# Substitutions in a minibinder against a Streptomyces helix-turn-helix protein

The target is a helix-turn-helix domain-containing protein from Streptomyces.

Target sequence: MPTAGERDYERLATLARRRRAELGLALNDVNAKAGGLSNRTWQRVEKGLEIRETNYVKIDGLLQWAPGSCLLVLDGGDPVPVADAADAPGFQKSPIPLSPDERAEQAREAVQLALVGTAKGATAEEIRAWSDQAVQELRKRGLI

Starting binder sequence: SKEERIQELLNNIIEEIRENVDDEEEAEIIITLTEAGKKKLLKKPGSEKEQLEKLKEFAKTVAFFFDPDLVEVIEKTYNKFMAQ

All structures and binding outcomes here are computational predictions, and none has been measured.

## What does F58R do?

F58R gives a poorer predicted binder than the starting design, which remains the baseline. It replaces an aromatic ring in the binder's third helix with a flexible, positively charged side chain. Neither design can be placed reliably on the target, so contacts cannot explain the difference.

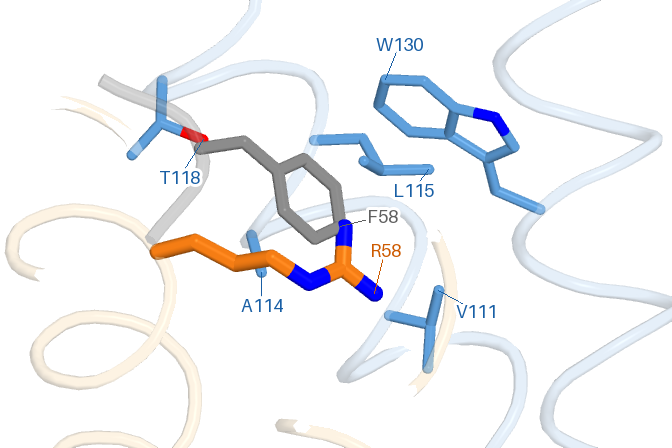
F58R near target Val111, Ala114, Leu115, Thr118 and Trp130, with the old side chain gray, the new one orange and target residues blue. Each close-up shows one of several predicted models, with close polar atoms joined by dashes; the text counts only contacts that most of the models share.

## How does A36F fare?

A36F is predicted to be highly advantageous. With Ala36 in its second helix, the binder has no well-defined position on the target. The variant has one, with Phe36 resting against target Trp130, Gln133 and Ala134. The ring probably supplies a broad nonpolar surface that alanine's methyl group cannot. This variant becomes the baseline.

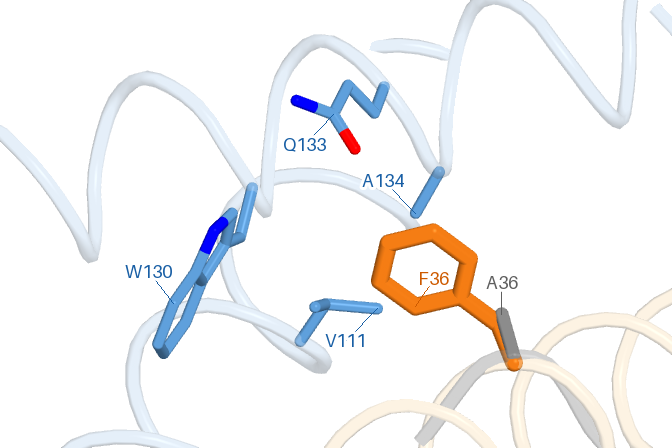
A36F with target Val111, Trp130, Gln133 and Ala134, the old binder overlaid on the new pose.

## What happens with E26L and L33Y?

Together, E26L and L33Y make a far poorer predicted binder, and neither is kept. Both sit in the second helix, where Glu26 has no consistent partner and Leu33 nestles against target Ala107, Val111 and Leu138. The variant no longer docks convincingly. Tyrosine may be too bulky and polar for that hydrophobic patch, though its effect cannot be separated from that of E26L.

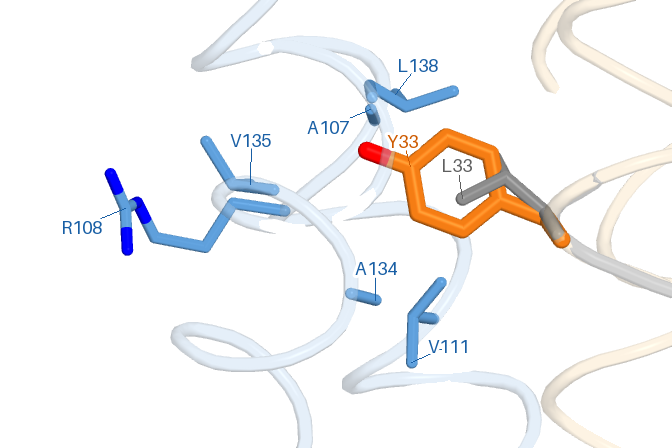
L33Y overlaid on the baseline's pose, with target residues including Ala107, Val111 and Leu138.

## What is the effect of K44M?

K44M yields a better predicted binder and is carried forward. Lys44, in a binder loop, only grazes target Lys120. Met44 lies against target Ala119 and Trp130, and the binder shifts position. Methionine's flexible, uncharged chain plausibly suits these nonpolar neighbours, and removing a positive charge near a target lysine may also help.

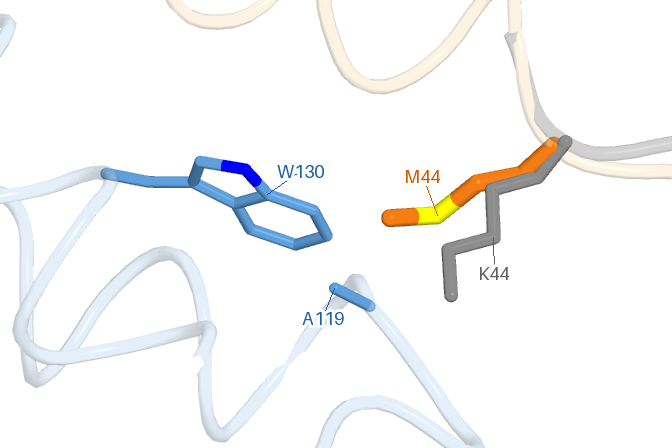
K44M with target Ala119 and Trp130, the old binder overlaid on the new pose.

## What about F36V with D69Q?

F36V with D69Q is predicted to be damaging, so the baseline stands. Where Phe36 meets target Trp130, Gln133 and Ala134, Val36 meets Ala134 and Glu137. The binder moves, bringing its Thr32 against target Glu137 and its Leu33 against Ala134, while its Met44 loses Trp130.

Position 69, in the fourth helix, makes no lasting contact as either residue. Lost packing around target Trp130 is therefore the likelier cause, although the pair does not isolate it.

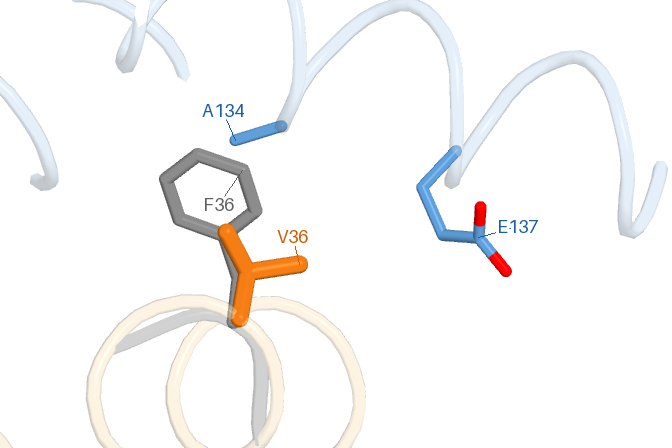
F36V with target Ala134 and Glu137, the old binder overlaid on the new pose.

## How do E25Q and K40V act together?

E25Q and K40V, both in the second helix, are predicted to be advantageous as a pair, and both join the baseline. Glu25 only brushes target Leu143, whereas Gln25 hydrogen bonds to its backbone. An amide can donate a hydrogen bond, which a charged carboxylate cannot.

Lys40 lies against target Trp130 and hydrogen bonds to Gln133. In the shifted complex, Val40 gives up that bond, keeps Trp130 and adds the nonpolar Leu115. Either substitution, or both, could account for the gain.

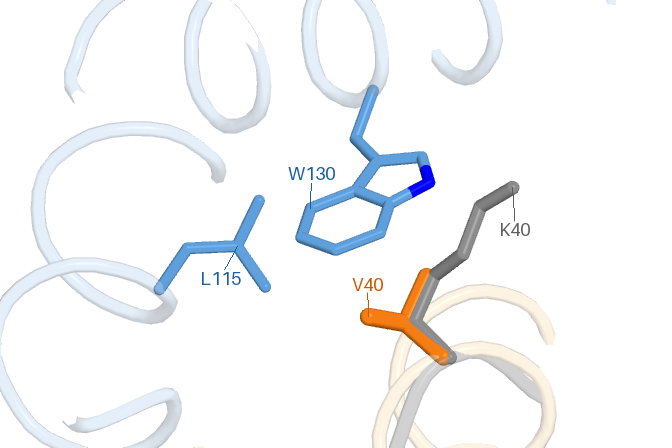
K40V with target Leu115 and Trp130, the old binder overlaid on the new pose.

## What comes of T61F and F66W?

T61F with F66W gives a poorer predicted binder and is set aside. In the third helix, Thr61 touches target Leu113 and Ala114, while Phe61 touches Ala114, Gly117 and Thr118. Trp66 keeps Phe66's partners, target Gln106 and Ala107. The binder resettles, and its Phe65 gains packing against Gln106. The larger side chains may hinder the seating of this helix, but the contacts single out neither.

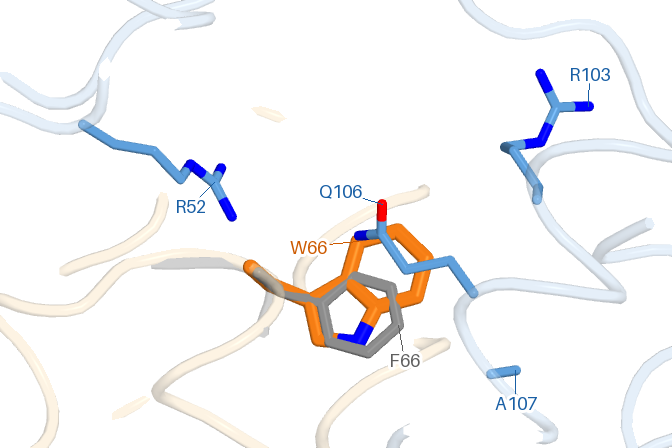
F66W with target Arg52, Arg103, Gln106 and Ala107, the old binder overlaid on the new pose.

## How does F58T compare?

F58T is predicted to be severely damaging. In the baseline, Phe58 presses against target Ala114 and Leu115, but Thr58 makes only glancing contact with Ala114 and Thr118. A short, polar side chain probably leaves this hydrophobic part of the interface underfilled. Phe58 stays.

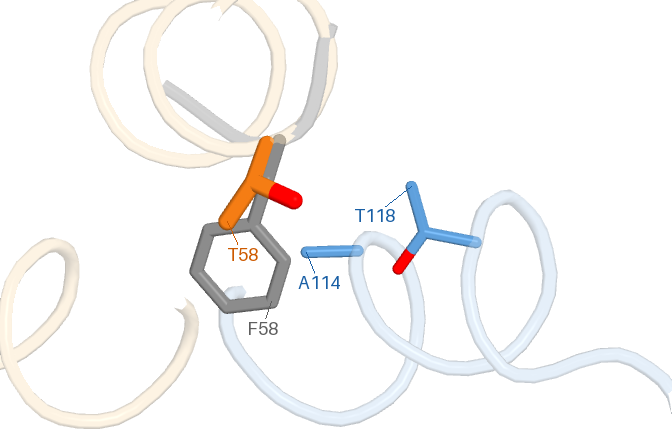
F58T with target Ala114 and Thr118, the old binder overlaid on the new pose.

## What do L33H and F65N change?

The variant with L33H and F65N is a far poorer predicted binder and is dropped. His33 retains leucine's contacts with target Ala107, Val111 and Leu138, adds Ala134, and hydrogen bonds to the backbone of Ala107. In the third helix, Asn65 preserves Phe65's backbone hydrogen bond to target Gln106 and its contact with Ala110, but loses Glu109 and Leu113.

Burying a polar histidine may cost more than its new bond returns, and the reduced packing at position 65 could contribute too.

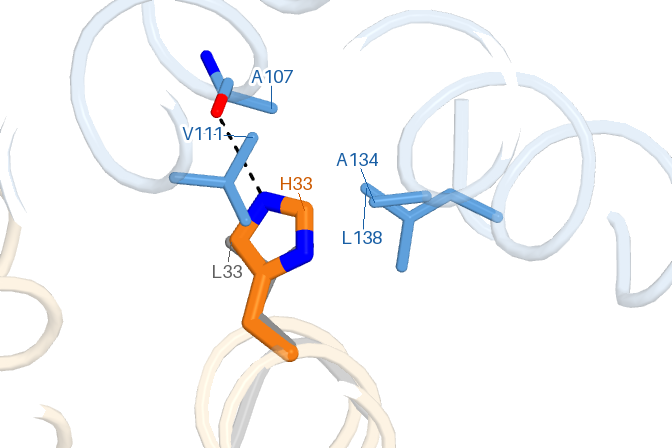
L33H with target Ala107, Val111, Ala134 and Leu138, the old binder overlaid on the new pose.

## Does V40I make a difference?

V40I is predicted to be tolerated, with no clear gain or loss. The binder adjusts its position, but Ile40 meets target Leu115 and Trp130 just as Val40 does. The site seems to accept either branched hydrophobic residue, and the baseline keeps valine.

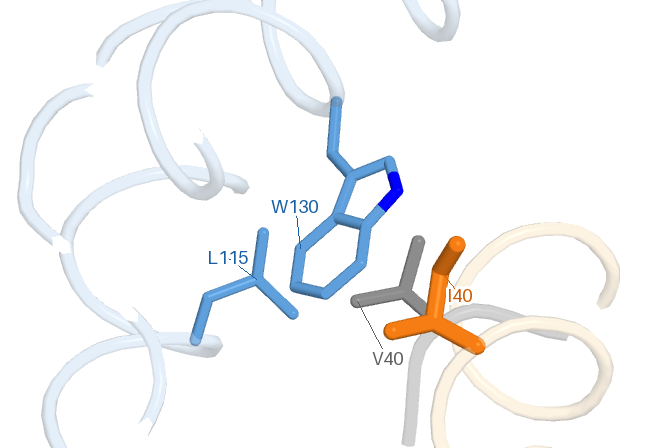
V40I beside target Leu115 and Trp130.

## What does E26D do?

E26D leaves predicted binding about the same, so Glu26 remains. Glutamate has no persistent target contact here, while the shorter Asp26 forms a salt bridge with target Arg103 as the binder shifts. A salt bridge does not guarantee a benefit, and this one may simply replace good interactions that both charges had with water.

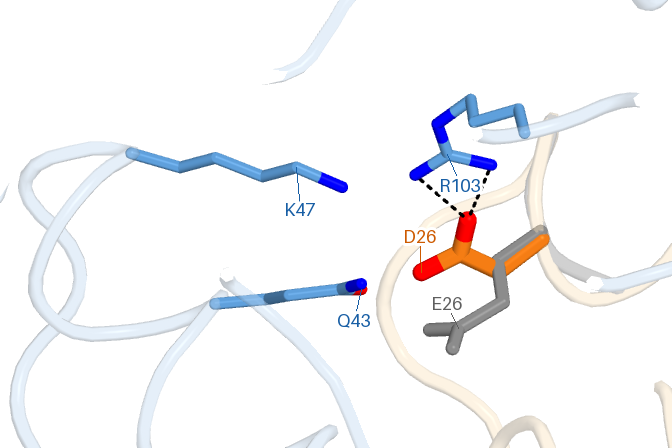
E26D with target Gln43, Lys47 and Arg103, the old binder overlaid on the new pose.

## How does F58I fare?

F58I makes a poorer predicted binder and is not adopted. Ile58 keeps target Ala114 but trades Phe58's contact with Leu115 for Thr118. As the binder moves, its Lys54 gains a hydrogen bond to the backbone of Thr118, and its Leu41 loses contact with that residue. The penalty is milder than with threonine, suggesting that nonpolar character helps but the ring's size and shape also matter.

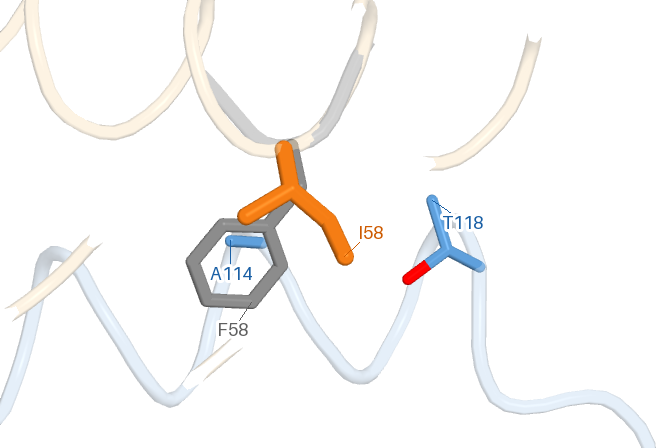
F58I with target Ala114 and Thr118, the old binder overlaid on the new pose.

## What is the effect of F65M?

F65M is predicted to be roughly neutral, and the baseline is unchanged. Met65 holds the backbone hydrogen bond to target Gln106 and the contact with Ala110, while giving up Phe65's contacts with Glu109 and Leu113. Those appear dispensable. Asn65 loses the same ones, which points toward histidine as the main problem in the L33H and F65N pair, though asparagine's polarity could carry its own cost.

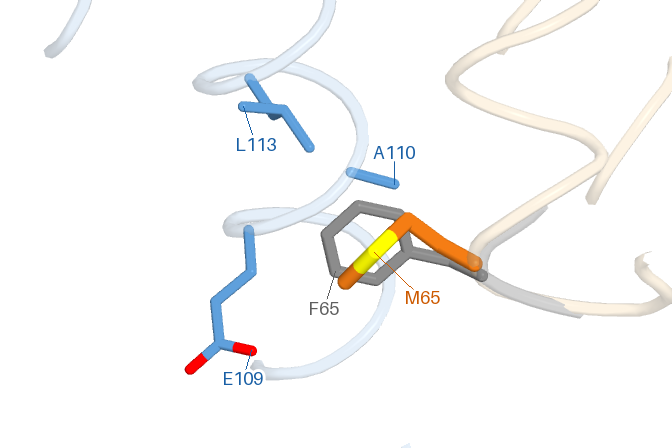
F65M with target Glu109, Ala110 and Leu113, the old binder overlaid on the new pose.

## What happens with L33E?

L33E is predicted to be highly damaging, and Leu33 is retained. Leucine fits against target Ala107, Val111 and Leu138, whereas the glutamate variant has no dependable placement at all. Here the loss belongs to position 33 alone. Burying a charge among nonpolar side chains is the likely problem, consistent with the results for the variants carrying polar tyrosine and histidine.

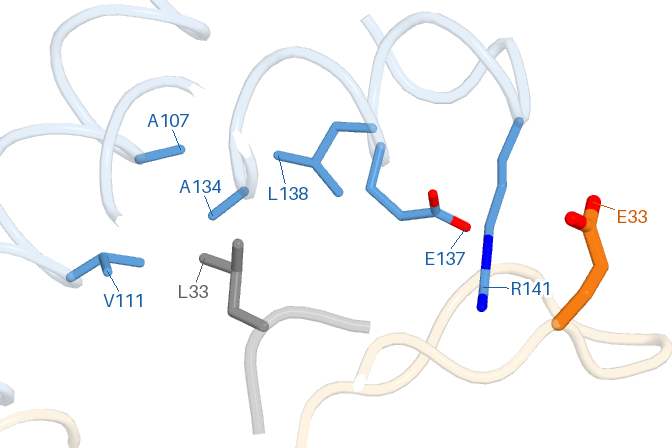
L33E overlaid on the baseline's pose, with target residues including Ala107, Val111 and Leu138.

## What about L41D?

L41D produces a poorer predicted binder and is left behind. Leu41, in the second helix, leans on target Thr118, but Asp41 finds no stable partner. The binder repositions so that its Thr32 meets target Glu137 and its Phe36 meets Val111, apparently without making up the loss. A short, charged side chain probably cannot replace leucine's nonpolar packing.

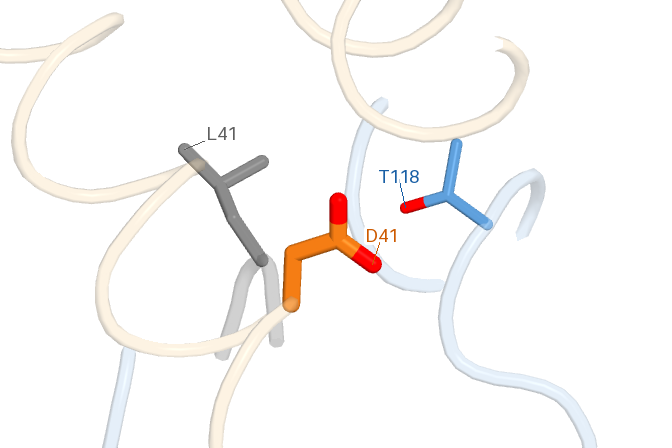
L41D beside target Thr118.

## How does T61I compare?

T61I is predicted to be tolerated but brings no clear advantage, so Thr61 stays. Both residues sit against target Leu113 and Ala114. Both also branch close to the backbone, which suggests that this compact shape is sufficient and that threonine's hydroxyl is not required.

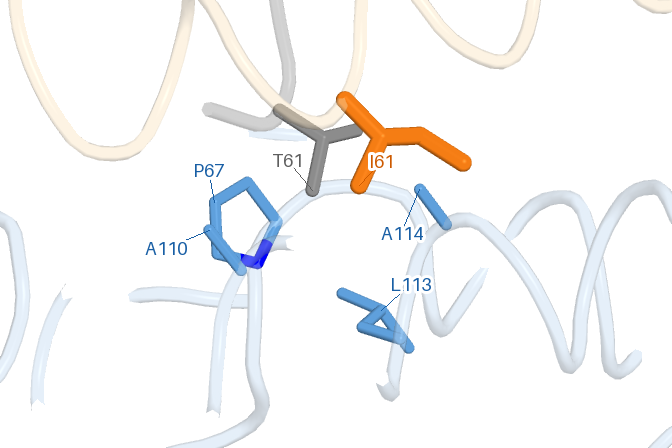
T61I with target Pro67, Ala110, Leu113 and Ala114.

## What does F36S change?

F36S is predicted to be damaging, and Phe36 is kept. Ser36 only skims target Val111 and Ala134, in place of the ring's packing against Trp130, Gln133 and Ala134. The binder shifts and its Thr32 meets target Glu137, as in the valine variant. Alanine, valine and serine all seem too small to do phenylalanine's job here.

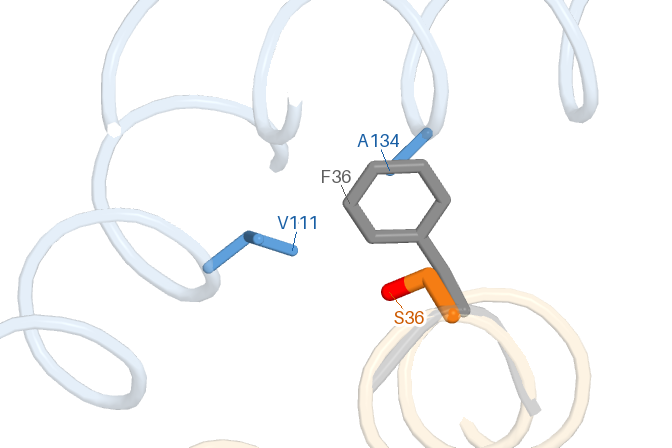
F36S with target Val111 and Ala134, the old binder overlaid on the new pose.

## Does V40A make a difference?

V40A gives a poorer predicted binder, leaving Val40 in place. Valine touches target Leu115 and Trp130, while Ala40 hardly reaches Leu115 and loses Trp130. Binder Phe36 picks up target Val111, which evidently does not compensate. Taken with the isoleucine result, this suggests that position 40 needs enough nonpolar bulk to span Leu115 and Trp130.

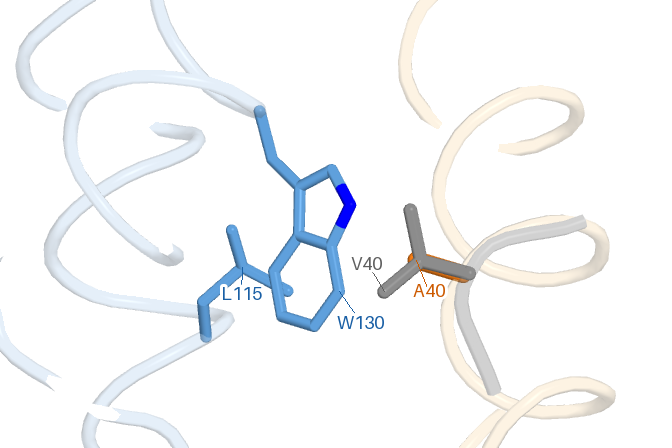
V40A beside target Leu115 and Trp130.

## The design with E25Q, A36F, K40V and K44M

The best design in the series carries E25Q, A36F, K40V and K44M. It is a far better predicted binder than the start, and its interface is modelled with confidence.

Final binder sequence: SKEERIQELLNNIIEEIRENVDDEQEAEIIITLTEFGKKVLLKMPGSEKEQLEKLKEFAKTVAFFFDPDLVEVIEKTYNKFMAQ

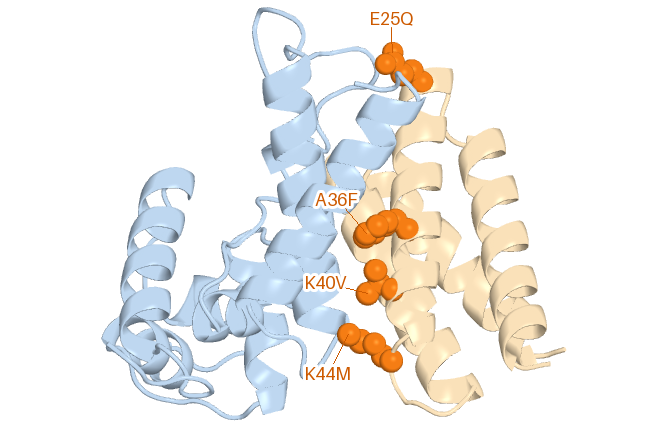
The whole final complex, with the target pale blue, the binder pale orange and side chains that differ from the start as orange spheres.

## What does this target want from a binder?

The predictions favor a largely hydrophobic face built from the binder's second and third helices. The strongest preferences are for leucine at 33, against target Ala107, Val111 and Leu138; phenylalanine at 36, against Trp130, Gln133 and Ala134; and phenylalanine at 58, against Ala114 and Leu115. Around these, they favor valine or isoleucine at 40, leucine at 41 and methionine at 44. There is more latitude at 61, which accepts threonine or isoleucine, and at 65, which accepts phenylalanine or methionine.

Polar contacts accompany this face in the final model: binder Gln25 hydrogen bonds to the backbone of target Leu143, while binder Thr32 and Glu35 engage target Arg141 through a hydrogen bond and a salt bridge. Their individual worth is untested, and a salt bridge from position 26 brings no clear predicted gain.

The predictions argue against charged or polar residues at 33, aspartate at 41, smaller side chains at 36, 40 or 58, and enlarging 61 and 66 together with bulky aromatics. Above all, they favor nonpolar side chains large enough to cover the target's hydrophobic surface.